# Nanobody replacements against a Chryseobacterium sorting domain

A lone phenylalanine sits among aliphatic, polar and charged side chains on the target surface considered here. The target is the Por secretion system C-terminal sorting domain from Chryseobacterium, and the binder is a 125-residue nanobody. All structures and outcomes below are computed, and none is measured.

Target sequence: MGTLGTSEISNEKKKKNTINIYPNPVKDILYIKSSNEVTKAEIYDTVGRVINSMGVKENTVNVSDLPKGNYLIKLFLKDKVSVQKFIKD

Starting nanobody: QVQLVESGGGVVQTGDSLMLSCTVSGHTFSKYYLGWFRQTPRKQREFVAAIEGDRGFPIYGNSVKGRFTVSRDNAKNMVYLRMNSLKPEDTAVYFCAVTRDGDYIDFGEDDMDYWGQGTQVTVSS

This is the structural model for those sequences.
């Protein structure tokens, strides 16, 4: 059995994240910290179904109506899309 | 080492469809997003679309809104971009790229781990 897994581990690097969401877990309001404007957000459940799609105002997203669980949020910027995982509490 | 080779570019007319292909070799995992970017002169590479290797979950950039479809064939280690209703503003060099899945994924030029060499798409008016 080869040892190819070690080369994969040596090349693994944490991705830079210039866009943060908080808190995580979240109860009501997700806040977005970003140096670039975020204009739109889409929220997905764990099977990829779009739950909500909304414009972003004041770098916040209201999630108070979501059931508790795990979600993905897609954040739209000018040339870039950021996908982040969060837990609704 | 991961290598990416694009094909399927060319010159087409406004309204045409075109399918780009990307062969991924070296290392193919369900834990990678495989995607497409495009670049016009003097601009950063714009995110077009990506697809998750495990479940085939597609992600689209804002600019392609319903005209483009990303798909993959895991058995062949290929990812595809079907482009319908092409417009002159779709003219660009299209790049295949991959990045590792994680708790967060940014689909920007500086966020991708491996790139192909690009294939030119030119849409005549």
């Amino acid at each position: 059995m080869g040892t190819l897994g070690t080369s994969e581990i040596s090349n693994e690097k944490k991705k830079k994240n210039t866009i943060n969401i908080y808190p995580n877990p979240v109860k009501d309001i997700l806040y977005i910290k970003s140096s670039n404007e975020v204009t739109k957000a889409e929220i997905y459940d764990t099977v990829g179904r779009v739950i909500n799609s909304m414009g972003v105002k004041e770098n916040t997203v209201n999630v108070s109506d979501l059931p508790k669980g795990n979600y993905l949020i897609k954040l739209f910027l000018k040339d870039k899309v950021s996908v982040q995982k969060f837990i609704k509490d | 080492q991961v290598q990416l080779v694009e094909s399927g570019g060319g010159v087409v007319q406004t309204g045409d469809s075109l399918m780009l292909s990307c062969t991924v070799s070296g290392h193919t995992f369900s834990k990678y997003y495989l995607g497409w970017f495009r670049q016009t002169p003097r601009k950063q590479r714009e995110f077009v679309a990506a697809i998750e290797g495990d479940r085939g979950f597609p992600i689209y950039g804002n600019s392609v809104k319903g005209r483009f479809t990303v798909s993959r064939d895991n058995a062949k280690n290929m990812v595809y971009l079907r482009m319908n209703s092409l417009k002159p503003e779709d003219t660009a060099v299209y790049f295949c790229a991959v990045t590792r899945d994680g708790d967060y994924i940014d689909f920007g030029e500086d966020d991708m781990d491996y790139w192909g060499q690009g294939t030119q798409v030119t849409v005549s008016s």

Numbering runs sequentially along each chain, without an antibody scheme. Residues belong to the binder unless marked as the target's. Each variant is compared with the parent, the best design so far, beginning with a starting nanobody that cannot be reliably placed on the target.

1. What does I59Y/G108Q do in CDR2 and CDR3? Result: The pair is computed to be unfavorable. Both side chains grow, but neither parent nor variant has a dependable pose, so contacts offer no explanation.

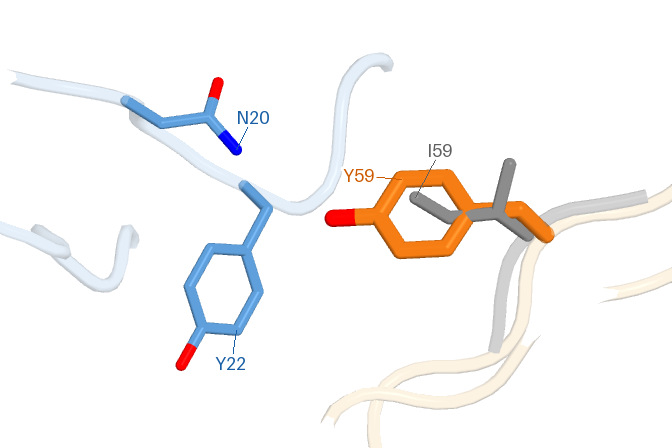
I59Y near target N20 and Y22, with the old binder overlaid on the new pose, the old side chain gray, the new one orange and target residues blue. Here and below, any dashes link polar atoms that lie close in one sampled model; the text counts only contacts that most of the models share.

2. How does G102W/D111Q in CDR3 fare? Result: It is predicted to be damaging. The loop trades a flexible glycine for a bulky ring and loses an acid, while its placement stays uncertain.

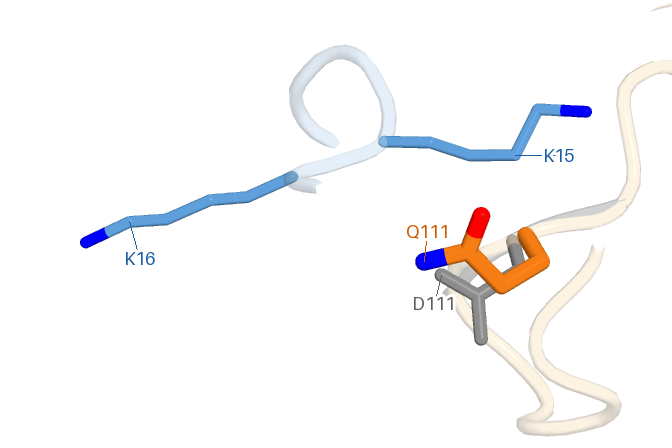
D111Q near target K15 and K16, with the old binder overlaid.

3. What follows from Y104F/D111G/D113S, all in CDR3? Result: The computed effect is unfavorable. A hydroxyl and two negative charges disappear, with no trustworthy interface to show which matters.

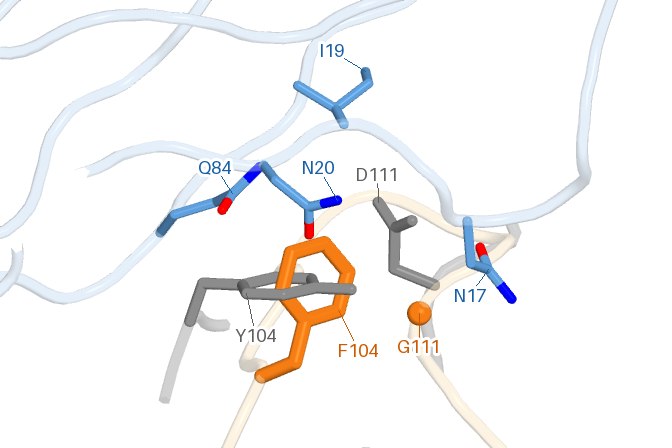
Y104F/D111G near target N17, I19, N20 and Q84, with the old binder overlaid.

4. What about R55Y/I59S in CDR2? Result: This variant is predicted to be damaging. Exchanging a cation for a ring and a hydrophobe for serine leaves the pose unresolved. The starting design remains the parent.

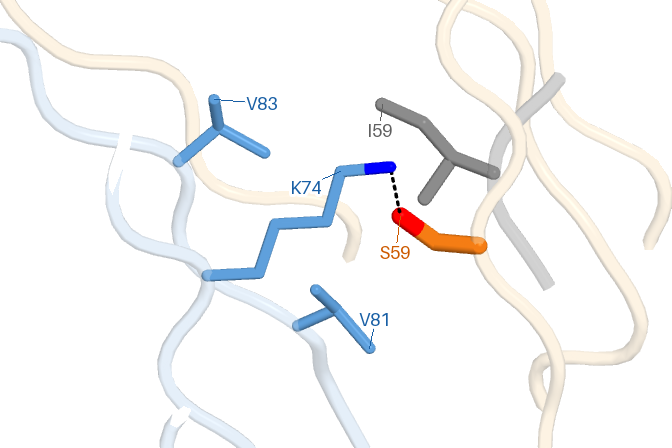
I59S near target K74, V81 and V83.

5. What happens with F57I in CDR2 joined to I105T/D110R in CDR3? Result: F57I/I105T/D110R is predicted to be advantageous and becomes the parent. A credible pose emerges. I57 rests against target G48 and L72, a nonpolar patch suited to an aliphatic side chain. T105 forms a backbone-to-backbone hydrogen bond with target V83, as paired strands do, while R110 has no lasting partner. No single replacement can be credited.

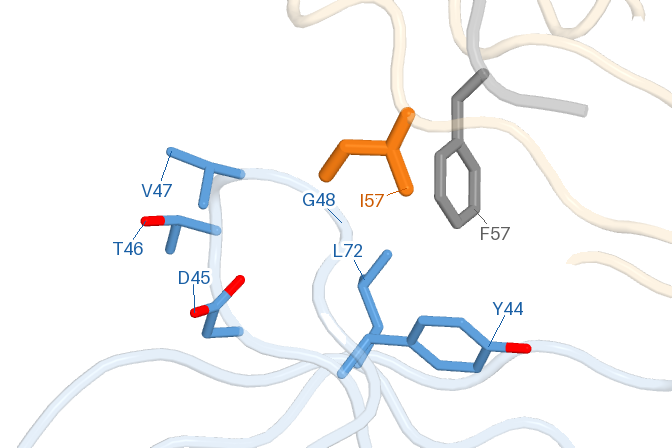
F57I near target Y44, V47, G48 and L72.

6. How does P58R/Y104S, spanning CDR2 and CDR3, compare? Result: It is computed to be favorable and is carried forward. Y104 lay against target N17 and Q84, whereas S104 hydrogen-bonds to target Q84, whose amide suits a small hydroxyl. R58 grazes target Y44, where proline had no regular contact. The pose also shifts, so the gain may be spread more widely.

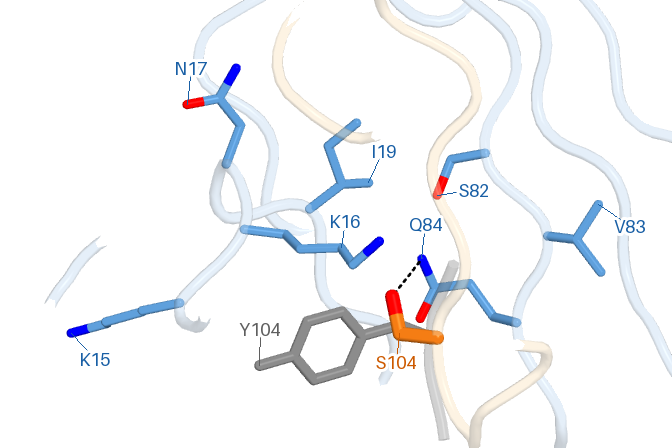
Y104S near target N17, I19 and Q84.

7. What is the effect of T105D/D111Y in CDR3? Result: The prediction is strongly damaging. In the parent, T105 pairs with the backbone of target V83 and D111 forms a salt bridge with target K80. The variant has no reliable pose. Tyrosine cannot supply the charge, and aspartate is a poor strand former, so either could be responsible.

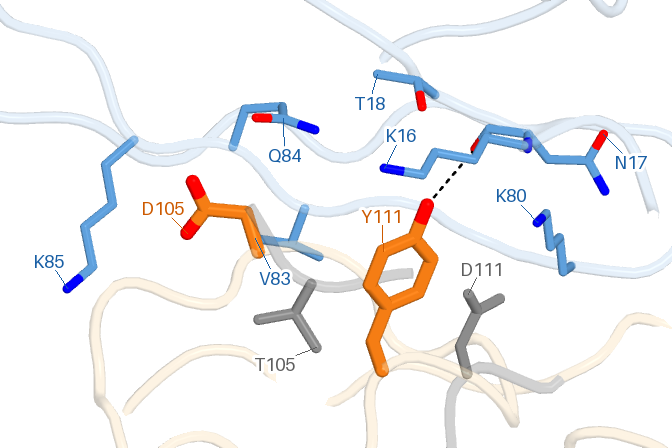
T105D/D111Y near target K80, V83 and Q84.

8. What comes of K31R in CDR1 with Y114K in CDR3? Result: K31R/Y114K is predicted to be advantageous, giving a new parent. The contacts do not explain why. Neither old residue had a steady partner, K114 still has none, and R31 approaches the like charge of target K85. G102 also loses a backbone hydrogen bond to that lysine.

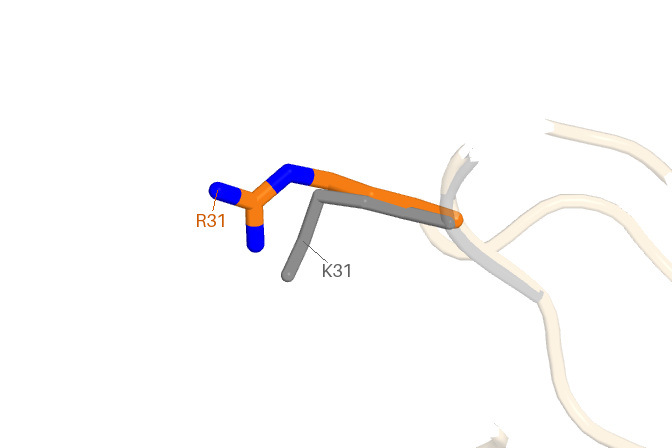
K31R with the old binder overlaid and no target residue close enough to draw.

9. How does CDR3 respond to T99N/D103L? Result: The pair is computed to be highly unfavorable. T99 had hydrogen-bonded to target K15, and D103 had paired backbones with target K85. The variant cannot be placed with confidence. Leucine keeps the same backbone groups, so any harm it does may come through loop shape or the loss of an acid near lysines.

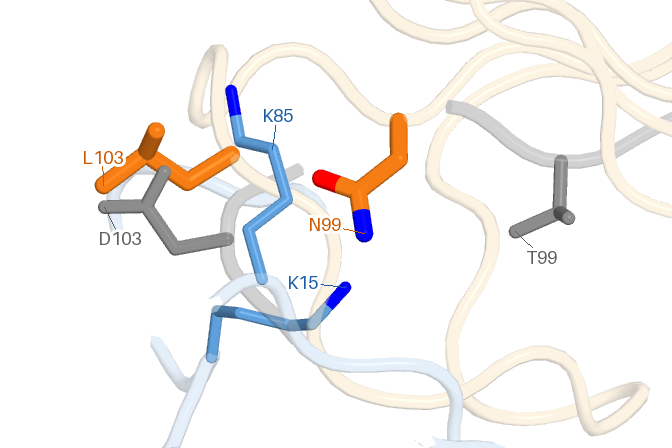
T99N/D103L near target K15 and K85.

10. What does S104Q/T105I do to CDR3? Result: It is predicted to be very damaging. S104 had hydrogen-bonded to target N17 and Q84. In a shifted pose, Q104 reaches the backbone of target I19 and merely leans on target Q84. I105 keeps the backbone bond to target V83, which suggests the cost lies in the longer residue at 104 or the missing hydroxyl at 105.

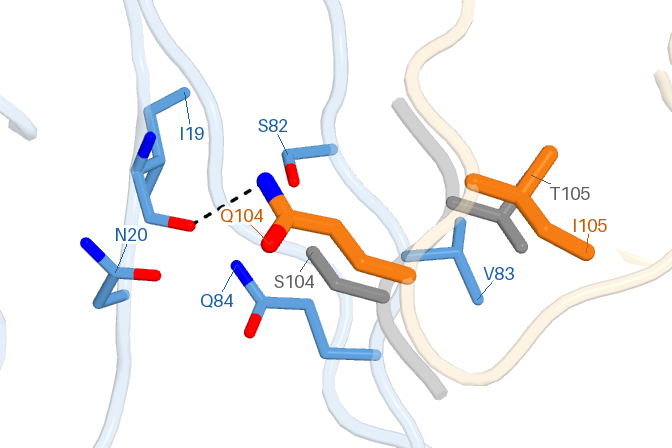
S104Q/T105I near target I19, V83 and Q84, with the old binder overlaid.

11. Where does R58V/T105Q/D113F, across CDR2 and CDR3, lead? Result: The computed outcome is sharply unfavorable. The parent has R58 brushing target Y44, T105 bonded to the backbone of target V83, and D113 in a salt bridge with target K15. No dependable pose survives. Losing the acid or the strand-favoring threonine is a plausible cause.

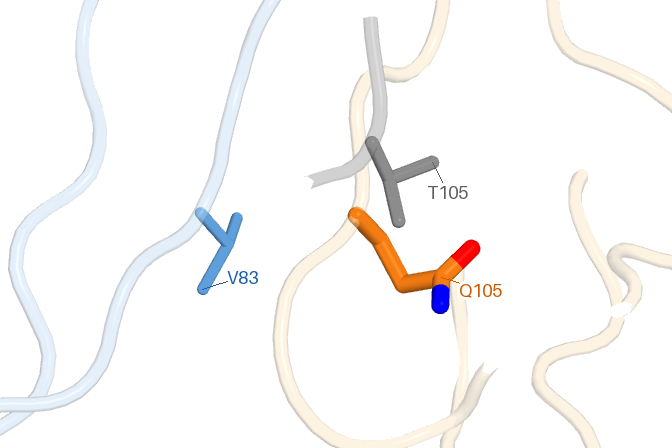
T105Q beside target V83.

12. What does R55S alone do in CDR2? Result: The replacement is predicted to be advantageous and joins the parent. R55 sat close to target K85, positive beside positive, while S55 makes no persistent contact. Elsewhere, framework K65 gains a salt bridge with target E42. Relief of repulsion probably lets the binder settle better.

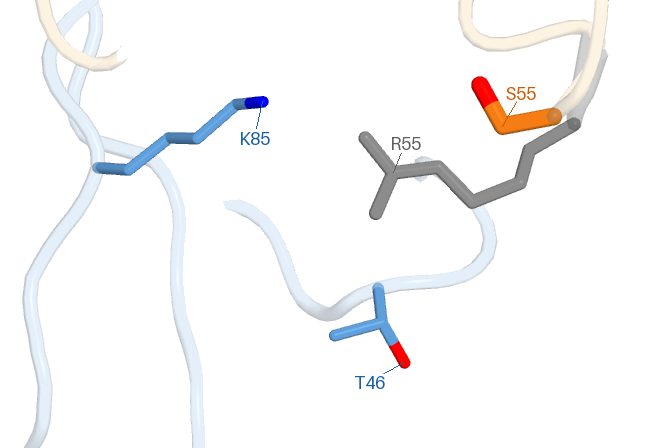
R55S near target T46 and K85.

13. How does Y33S/I57W, in CDR1 and CDR2, perform? Result: It is computed to be strongly unfavorable. Y33 had lightly touched target L72 and V83, and I57 had nestled against target G48. The pose becomes unreliable. Serine may leave a gap over the nonpolar residues, or tryptophan may be too large for the space.

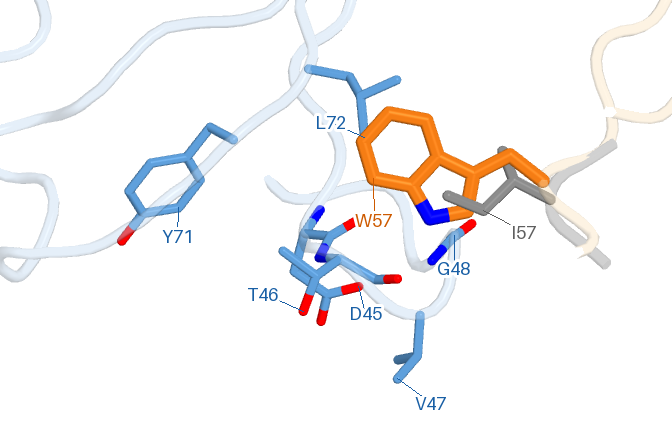
I57W near target V47, G48 and L72, with the variant laid onto the parent's pose.

14. What happens to CDR3 with T105I/D106P/F107H? Result: The set is predicted to be severely damaging. In the parent, T105 and F107 pair with the backbones of target V83 and V81, and F107 also covers target V83. D106 lies along target K80, forms a salt bridge with it and hydrogen-bonds to target S82. The variant has no credible placement. Proline removes the acid and may kink the strand, while histidine offers a more polar ring to the valine.

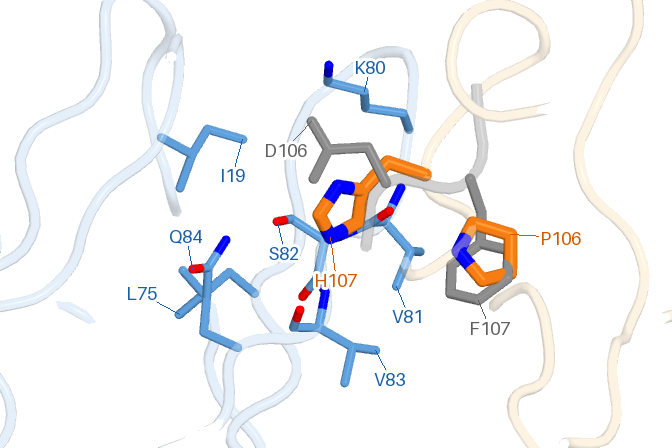
D106P/F107H near target K80, V81, S82 and V83, with the variant laid onto the parent's pose.

15. What about Y33R/D103Y, in CDR1 and CDR3? Result: The computed effect is heavily unfavorable. The light contact of Y33 with target L72 and V83 and the backbone bond from D103 to target K85 give way to an uncertain pose. Adding a cation and removing an acid may both be costly on this lysine-rich face.

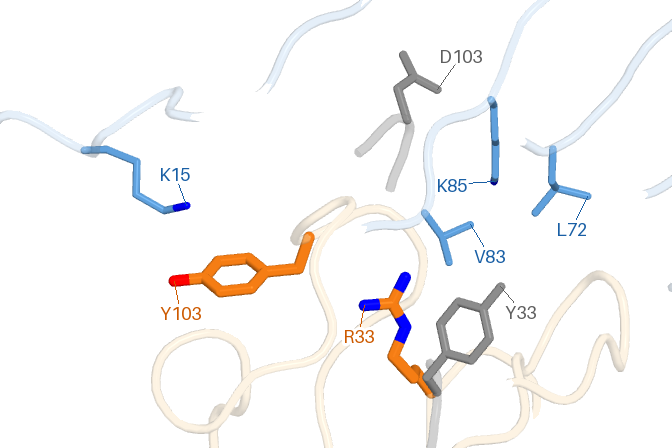
Y33R/D103Y near target L72, V83 and K85, with the variant laid onto the parent's pose.

16. How does I57T/D101L, in CDR2 and CDR3, compare? Result: This pair is predicted to be very damaging. T57 still sits against target G48, as isoleucine did. D101, however, had a salt bridge with target K85, which L101 only skims. The lost charge pair is the likelier cause, though the more polar residue at 57 may contribute.

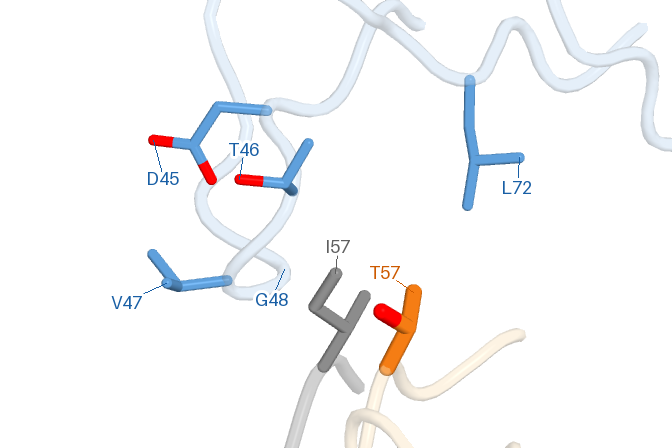
I57T near target V47, G48 and L72.

17. What follows from Y33V/G102S, in CDR1 and CDR3? Result: It is computed to be markedly unfavorable. The old contacts are faint, Y33 with target L72 and V83 and G102 with target K85, yet the pose is no longer dependable. The tyrosine ring may support the loops, or CDR3 may need glycine's backbone freedom.

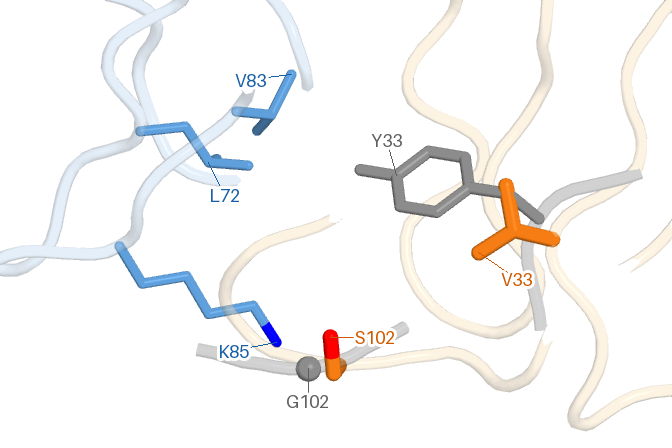
Y33V/G102S near target L72, V83 and K85, with the variant laid onto the parent's pose.

18. What is the effect of D54S/T99V, in CDR2 and CDR3? Result: The pair is predicted to be advantageous and is kept. Neither position holds a steady target contact before or after, as T99 no longer bonds to target K15 in this parent. Any explanation probably lies within the binder, such as its loop conformation.

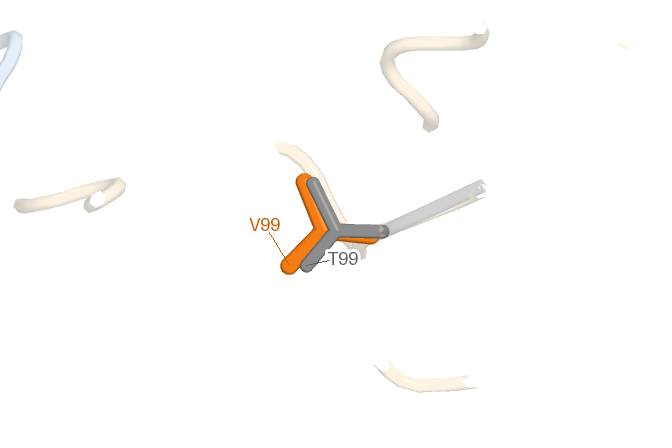
T99V, with no target residue close enough to draw.

19. What does S55R/S104I do in CDR2 and CDR3? Result: The prediction is strongly damaging. Where S55 had no partner, R55 again approaches the positive charge of target K85. I104 presses against target Q84 without the hydrogen bond that serine made. Variant 12 argues against the arginine, but the isoleucine's share is not isolated.

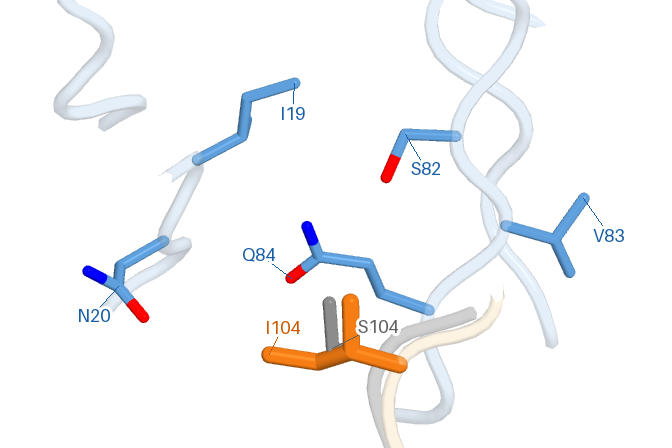
S104I near target I19, S82 and Q84.

The best design overall is variant 18, which carries K31R/D54S/R55S/F57I/P58R/T99V/Y104S/I105T/D110R/Y114K. It is computed to be far more favorable than the start, and its interface is modelled with confidence.

Final nanobody: QVQLVESGGGVVQTGDSLMLSCTVSGHTFSRYYLGWFRQTPRKQREFVAAIEGSSGIRIYGNSVKGRFTVSRDNAKNMVYLRMNSLKPEDTAVYFCAVVRDGDSTDFGERDMDKWGQGTQVTVSS

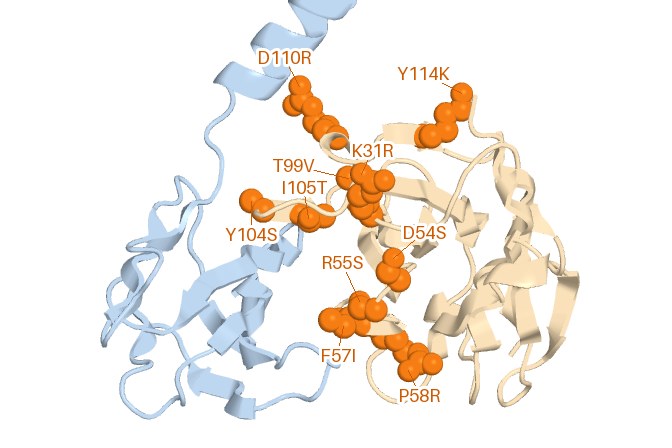
The final complex, with the target pale blue, the binder pale orange and side chains that differ from the start as orange spheres.

The predictions favor a CDR3 that runs along the target's strand, with D103, T105 and F107 pairing with the backbones of target K85, V83 and V81. Acids meet the target's lysines: D101 bridges to K85, and D106 and D111 to K80. Small polar side chains suit the neighboring residues, with S104 bonding to target Q84 and D106 to target S82.

Nonpolar contacts complete the modelled interface. F107 covers target V81 and V83, framework F47 meets target V81, I57 fits against target G48 and L72, and I59 lies on target K74 and V83. At the margins, the Y60 backbone bonds to target K74, N62 rests on target F76, K65 pairs with target E42, and R110 lies against target K16.

The clearest thing to avoid, in these predictions, is arginine at 55, near target K85. They also discourage removing the CDR3 acids, enlarging S104, or replacing Y33, I57, G102, T105 or F107, although those replacements came in combinations and their separate costs remain uncertain.